The target is the addiction module antidote protein of the HigA family, from Pseudomonadota.

Target sequence: MTTLKVPVHPGEILRYEFLEPMGLSPIRLAKHIRVPRTRIERLIKEETALTIDTAKRLARAFGTSVEFWMNLQMSYDLLKAEADIDVSLIEPLTAAQ

Starting minibinder sequence: MPRMNEEQLKQAIREVFDYLMEKAKENGDEETLRALQEGKAEFEVAELSAYRIFLRLLAEIAGFDRPAHRTVLVLFRRNRALMQ

Modelled complex:
């Protein structure tokens, strides 16, 4: 399996795999799923996280599961955490070594 | 990472199908295995323009399987232009 070095934000997937192929603008999507335009704009600019509220609306709009979108966000967060969060000073509380 | 040609992309997608099918067999998940087998058969005769649909299917099925899910994301990002 190929190792992913740079995280893929859910906004990248929304922009390049849904909006652009469909010729659908952020403004039209926001109107369709009944959210403020700025919510979609920030998401595709990768400035904000994908929330479960937006994921549920995207799932309905695009015929995906909610999990499709939330797994994208989880994958992004996990890869960022591998780089950004050092836990080496925390000792396990479980199971004798 | 270098972009793939169509044959390399097809083989990479096939390998994700095969990996997930093996996982479904290990878990006794016959419904998922059947969906993957049917999807792979459709994929083998699909044109390049349809590969995006199969990548979406694989991302859906991979779910919490981190290696498979990450591989699908790489394939989306690096082959975006090829699949247009």

All structures and binding changes here are computed predictions, not measurements.

Does R52D/R66Y reduce the starting binder's predicted affinity for the target? Yes, it reduces it greatly. In the starting design, binder R52 on helix 3 forms a salt bridge with target E17, and R66 on helix 4 rests against target L78. The variant cannot be placed reliably on the target. Aspartate may repel E17, but the two mutations come together, so neither can be blamed alone. The starting design remains the template, the best design so far, on which each variant is built and against which it is judged.

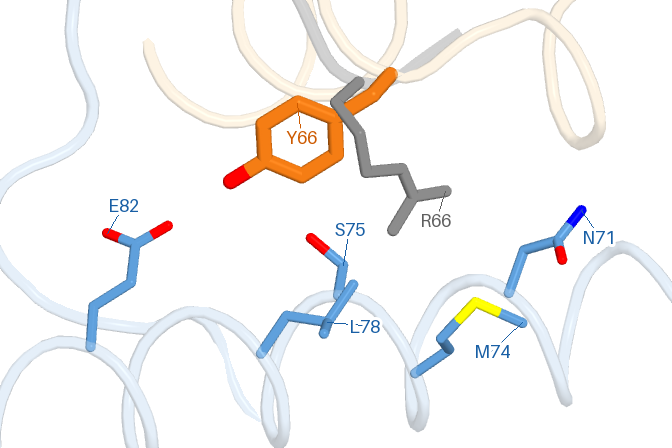
R66Y laid onto the template's pose near target M74, L78 and E82, with the old side chain in gray, the new one in orange and target residues in blue. Dashes in these pictures mark polar contacts in a single prediction; only those that persist from model to model count as bonds in the text.

Does F64Q loosen the binder's modelled hold on the target? Yes, the hold is reduced. Binder F64 sits in a loop and lies against target M74, and with glutamine there the binding arrangement becomes uncertain. In this template, the aromatic ring may be the more suitable neighbor for methionine.

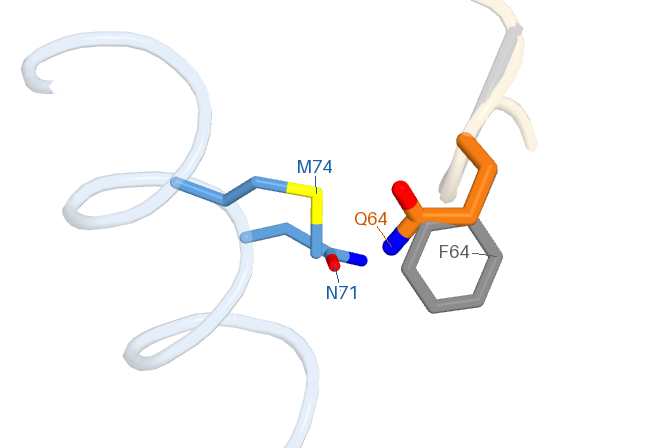
F64Q laid onto the template's pose, beside target N71 and M74.

Is the R70N variant predicted to bind the target more strongly? Yes, it appears to. On helix 4, binder R70 gives up a salt bridge with target E82, while the new asparagine touches target L4 and hydrogen-bonds to target S75. Binder L73 also trades target L72 for I13. A short polar side chain may let the helix settle more snugly. R70N joins the template.

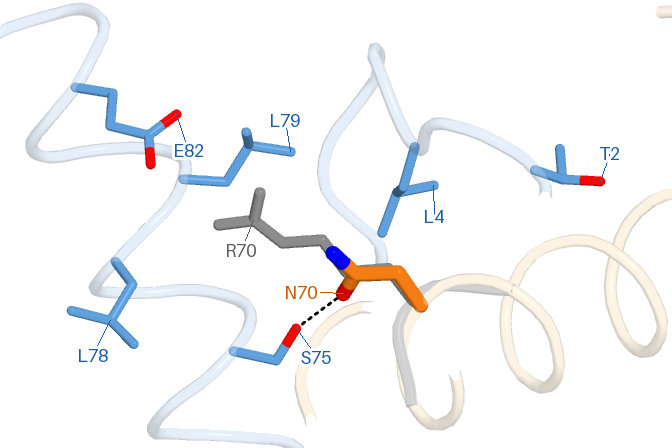
R70N among target L4, S75, L78 and E82.

Does R56I lower the binder's expected affinity? No, it raises it. Binder R56 on helix 3 hydrogen-bonds to the backbone of target E17 and leans on target F18. Isoleucine loses that bond but meets both F18 and F68 of the target, and a compact hydrophobic side chain probably suits this aromatic patch better than a charged one. R56I is carried forward.

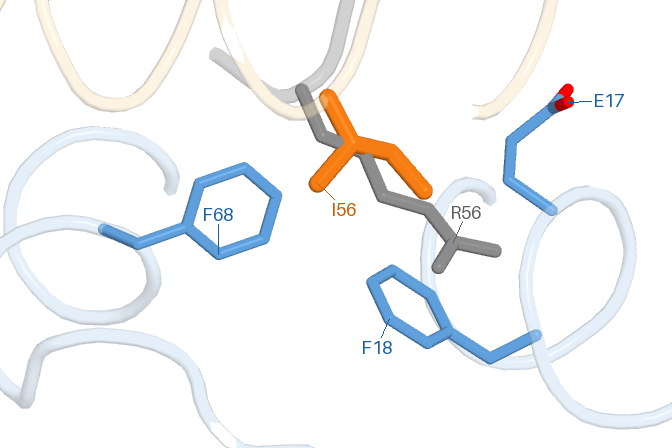
R56I with target E17, F18 and F68.

Is A59G expected to weaken the binder's grip? Yes, severely. The methyl group of binder A59, on helix 3, sits against target F68, and the glycine variant has no dependable placement. Glycine removes that methyl and makes a helix more flexible, either of which could account for the loss. The template keeps A59.

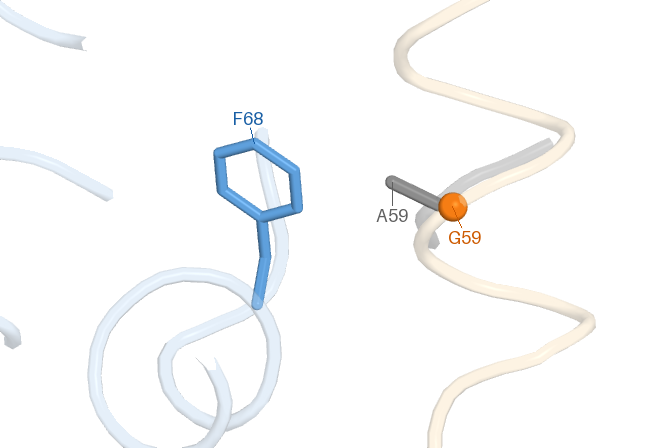
A59G beside target F68.

Is the R77W variant predicted to bind more tightly? No, it appears to bind far more weakly. Binder R77 on helix 4 hydrogen-bonds to the backbone of target V6 and P7, lies along target V8 and pairs with the charge of target E12. With tryptophan, no convincing complex emerges. A rigid, neutral ring presumably cannot reproduce this polar network, and R77 stays.

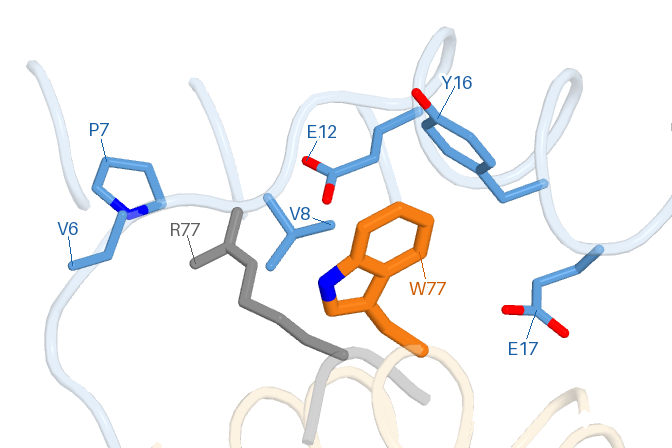
R77W with target V6, P7, V8 and E12.

Does R52M reduce the computed affinity? No, it leaves it about as it is. Methionine keeps the arginine's packing against target E17 and P21 but loses the salt bridge to E17, and binder L73 slips off target I13. This suggests that a long neutral side chain can do much of the job at position 52. The template retains R52.

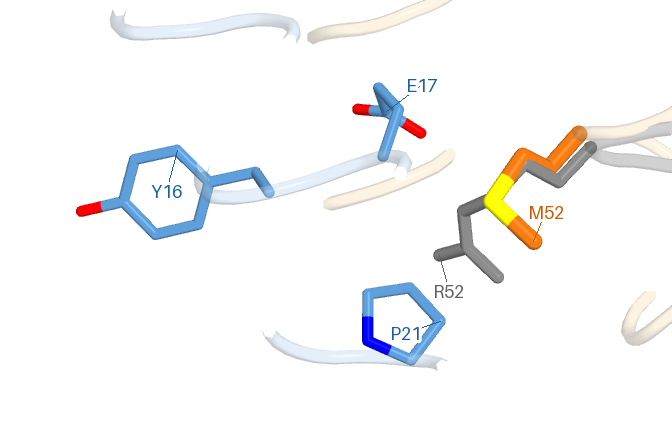
R52M near target Y16, E17 and P21.

Does H69Q lessen how well the binder is predicted to hold on? Yes, by a wide margin. Binder H69 on helix 4 nestles against target N71 and L72, whereas glutamine only grazes them. Both side chains can form hydrogen bonds, so the flat shape of the ring may be what matters. H69 is kept.

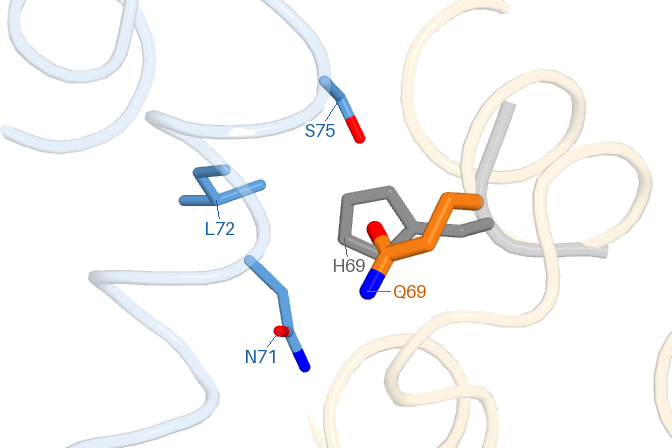
H69Q with target N71, L72 and S75.

Is the I56V variant predicted to bind more strongly? Yes, it appears stronger. Valine, smaller by one carbon, still meets target F18 and F68, while binder L73 loses touch with target I13. The aromatic patch evidently accepts either branched side chain, but the contacts do not explain the gain. I56V enters the template.

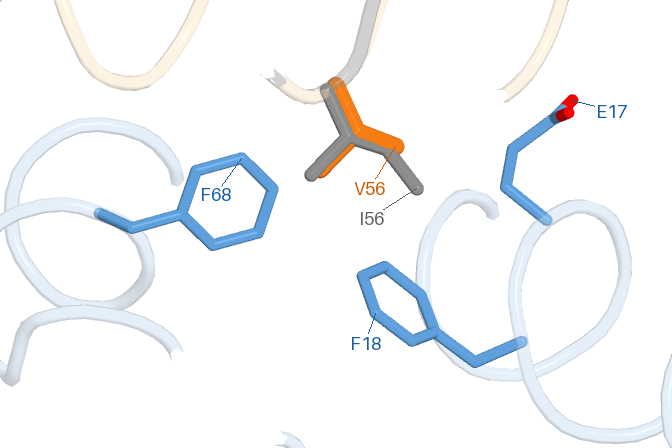
I56V beside target E17, F18 and F68.

Does V56I/F64Q reduce the binder's predicted affinity? No, it raises it. Isoleucine contacts target F18 and F68 just as valine does. In the binder's loop, F64 touches target N71 and M74, while Q64 touches only M74. Both mutations are carried forward.

This variant differs from the earlier template containing I56 only by F64Q, so glutamine helps in that setting, although it hurts in the starting design. Its effect seems to depend on the residues at binder positions 56 and 70, for reasons the contacts do not reveal.

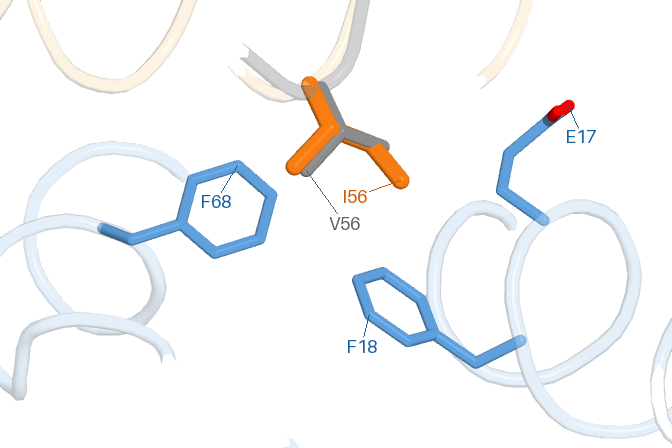
V56I with target E17, F18 and F68.

Does R80V loosen the modelled hold? Yes, the hold is much reduced. Binder R80 on helix 4 forms salt bridges with target E12 and E17 and lies against target Y16. Valine makes no lasting contact, the binder shifts, and binder T71 parts from target M1 and T2. Arginine's reach and charge probably help fix the helix over this acidic patch. The template is unchanged.

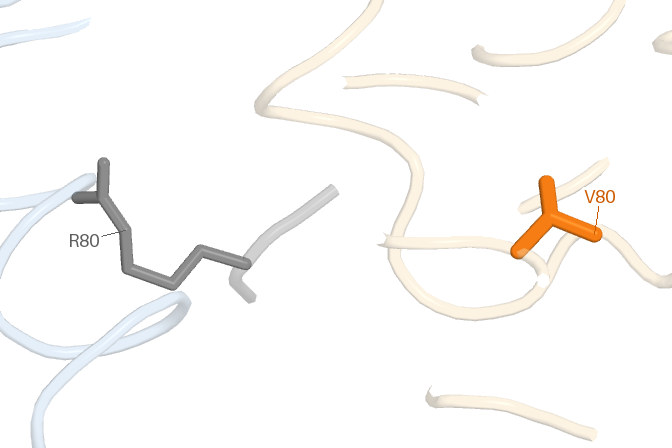
R80V, with the template binder laid onto the variant's pose.

Is the Y19V variant expected to bind more strongly? No, it appears much weaker. Binder Y19 reaches from helix 1 to target M1, which valine fails to engage. Binder T71 also loses target M1 and its hydrogen bond to the T2 backbone, and binder V74 loses target T2. The large ring may steady the target's N-terminus against helix 4. Y19 remains.

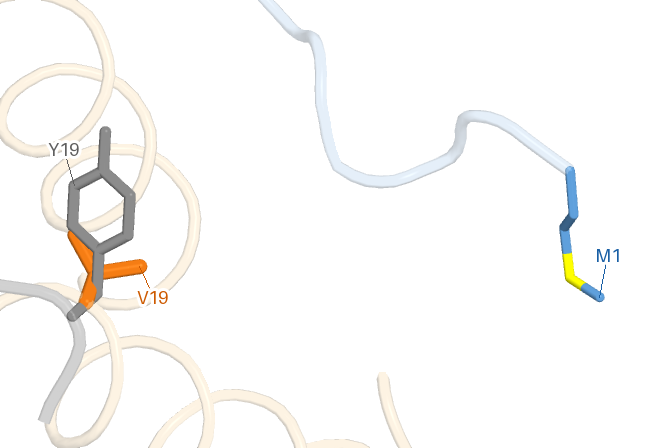
Y19V near target M1.

Does V74L lower the computed affinity? No, it stays about the same. At this helix 4 position, leucine rests on target T2 and L4 as valine does. There seems to be room for a larger hydrophobic side chain but no reward for it, and the template keeps V74.

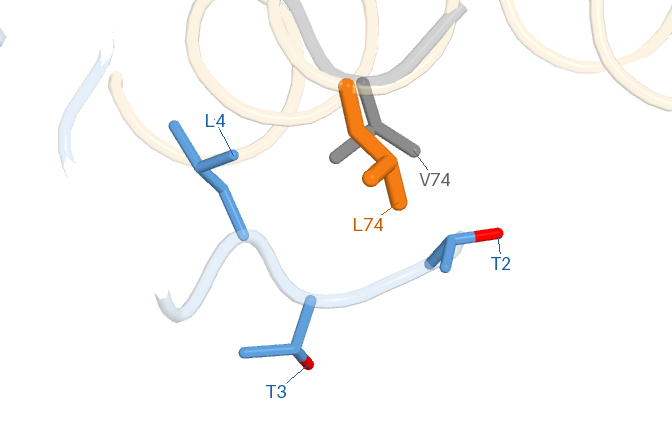
V74L alongside target T2, T3 and L4.

Is H69N predicted to slacken the binder's hold? Yes, sharply. In the current template, binder H69 contacts target N71 and L72 and also hydrogen-bonds to target S75. Asparagine keeps none of this, and the binder moves: its R66 loses target L78 and E82, and its R77 loses the bond to the backbone of target V6. With both amides faring poorly, the histidine ring looks important for seating helix 4, and it is retained.

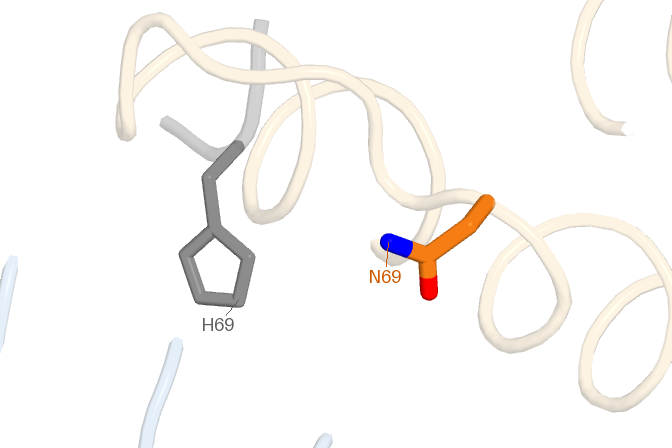
H69N, with the template binder laid onto the variant's pose.

Is the R52E variant predicted to bind more tightly? No, it appears far weaker. Binder R52 lies against target P21 and forms a salt bridge with target E17, whereas the glutamate variant finds no reliable position on the target. Since neutral methionine is tolerated, repulsion from E17 is a likelier cause than the missing salt bridge. That reading also fits R52D/R66Y. R52 stays.

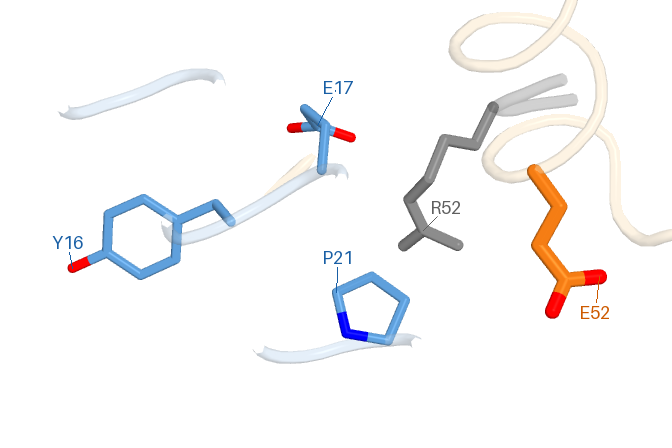
R52E laid onto the template's pose, near target Y16, E17 and P21.

Does F76V reduce the expected affinity? Yes, it reduces it greatly. Binder F76 on helix 4 covers target I13 and E17, but valine reaches only E17. Other contacts rearrange: binder L73 gains target I13 and L72, binder I56 swaps target F18 for E17, and binder A59 and R66 lose target F68 and E82, respectively. The ring's bulk seems to support packing across the interface, and F76 is kept.

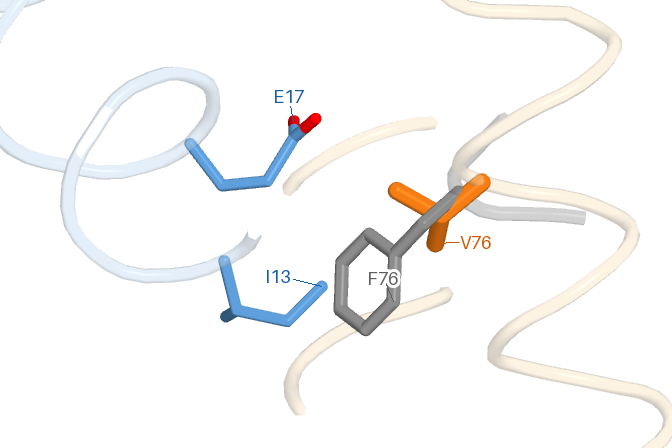
F76V with target I13 and E17.

Does V74N weaken the modelled grip? Yes, it does. Binder V74 fits against target T2 and L4, which asparagine merely brushes, although binder L73 regains target I13. Given that leucine is tolerated, position 74 appears to need hydrophobic character more than an exact size. The mutation is left out.

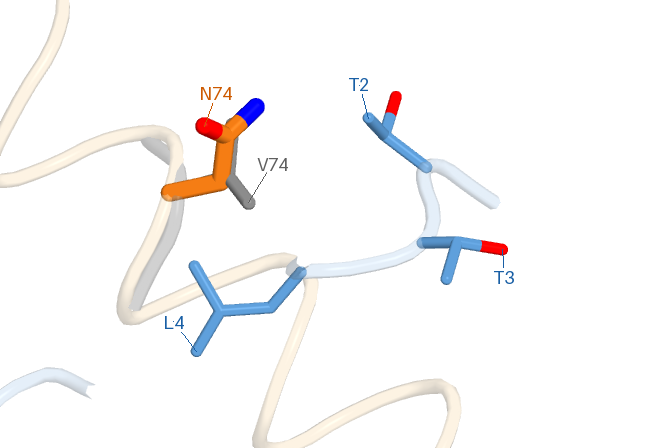
V74N alongside target T2, T3 and L4.

Is the N79L variant predicted to bind more strongly? No, it appears comparable. Neither asparagine nor leucine at this helix 4 position makes a consistent contact with the target, which is probably why the change in polarity matters little. The template keeps N79.

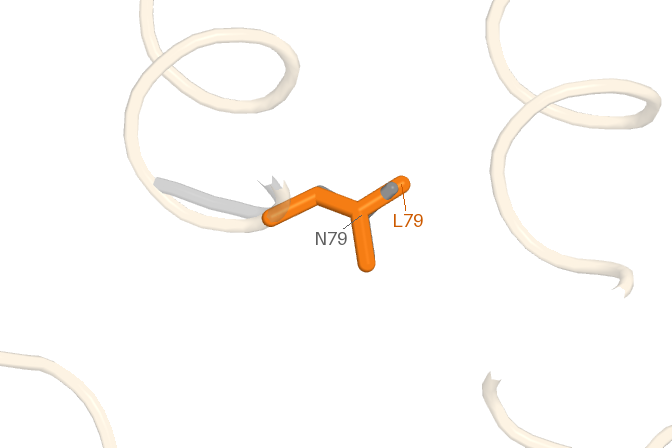
A close-up of N79L on the binder.

Does E60R reduce the binder's predicted affinity? Yes, drastically. Binder E60 on helix 3 hydrogen-bonds to both the backbone and the side chain of target S65 and rests against target F68. With arginine, the arrangement of the complex is uncertain. A carboxylate accepts hydrogen bonds, whereas arginine's longer side chain donates them, so it is probably a poor match for this site. E60 remains.

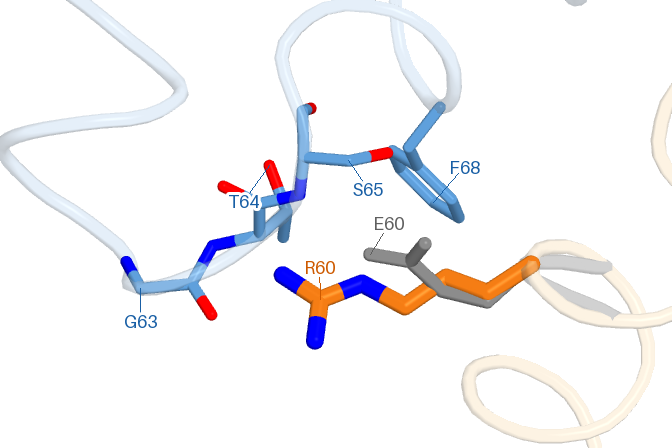
E60R laid onto the template's pose, near target T64, S65 and F68.

The best design overall carries R56I/F64Q/R70N. It is predicted to bind far better than the starting design, and its interface is modelled with confidence.

Final sequence: MPRMNEEQLKQAIREVFDYLMEKAKENGDEETLRALQEGKAEFEVAELSAYRIFLILLAEIAGQDRPAHNTVLVLFRRNRALMQ

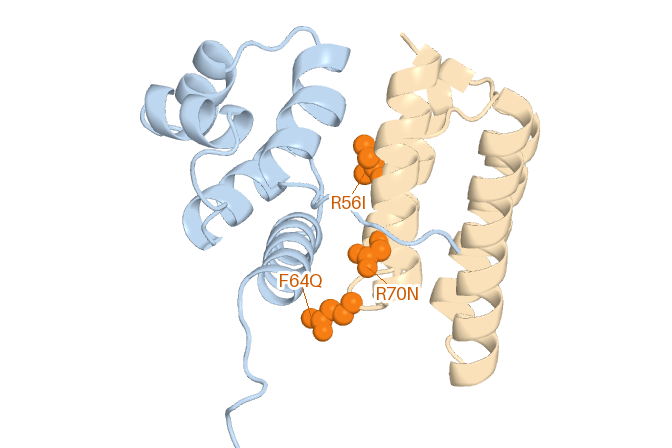
The final complex, with the target in pale blue, the binder in pale orange and the side chains of R56I/F64Q/R70N as orange spheres.

Against this target, the predictions favor an interface carried by binder helices 3 and 4. On helix 3, they favor isoleucine or valine at 56 for target F18 and F68, alanine at 59 for F68, and glutamate at 60 for target S65. Position 52, beside target E17, suits a long side chain that is positive or neutral.

On helix 4, they favor histidine at 69 against target N71, L72 and S75, asparagine over arginine at 70, valine or leucine at 74 against target T2 and L4, and phenylalanine at 76 over target I13. Arginines at 77 and 80 serve the acidic patch formed by target E12 and E17. Elsewhere, binder Y19 supplies a ring for target M1, and glutamine at 64 is favored only in the variant that also has I56 and N70. Position 79 accepts asparagine or leucine.

The predictions argue against an acid at 52, glycine at 59, arginine at 60, an amide at 69 or 74, tryptophan at 77, and shrinking the large side chains at 19, 76 or 80 to valine.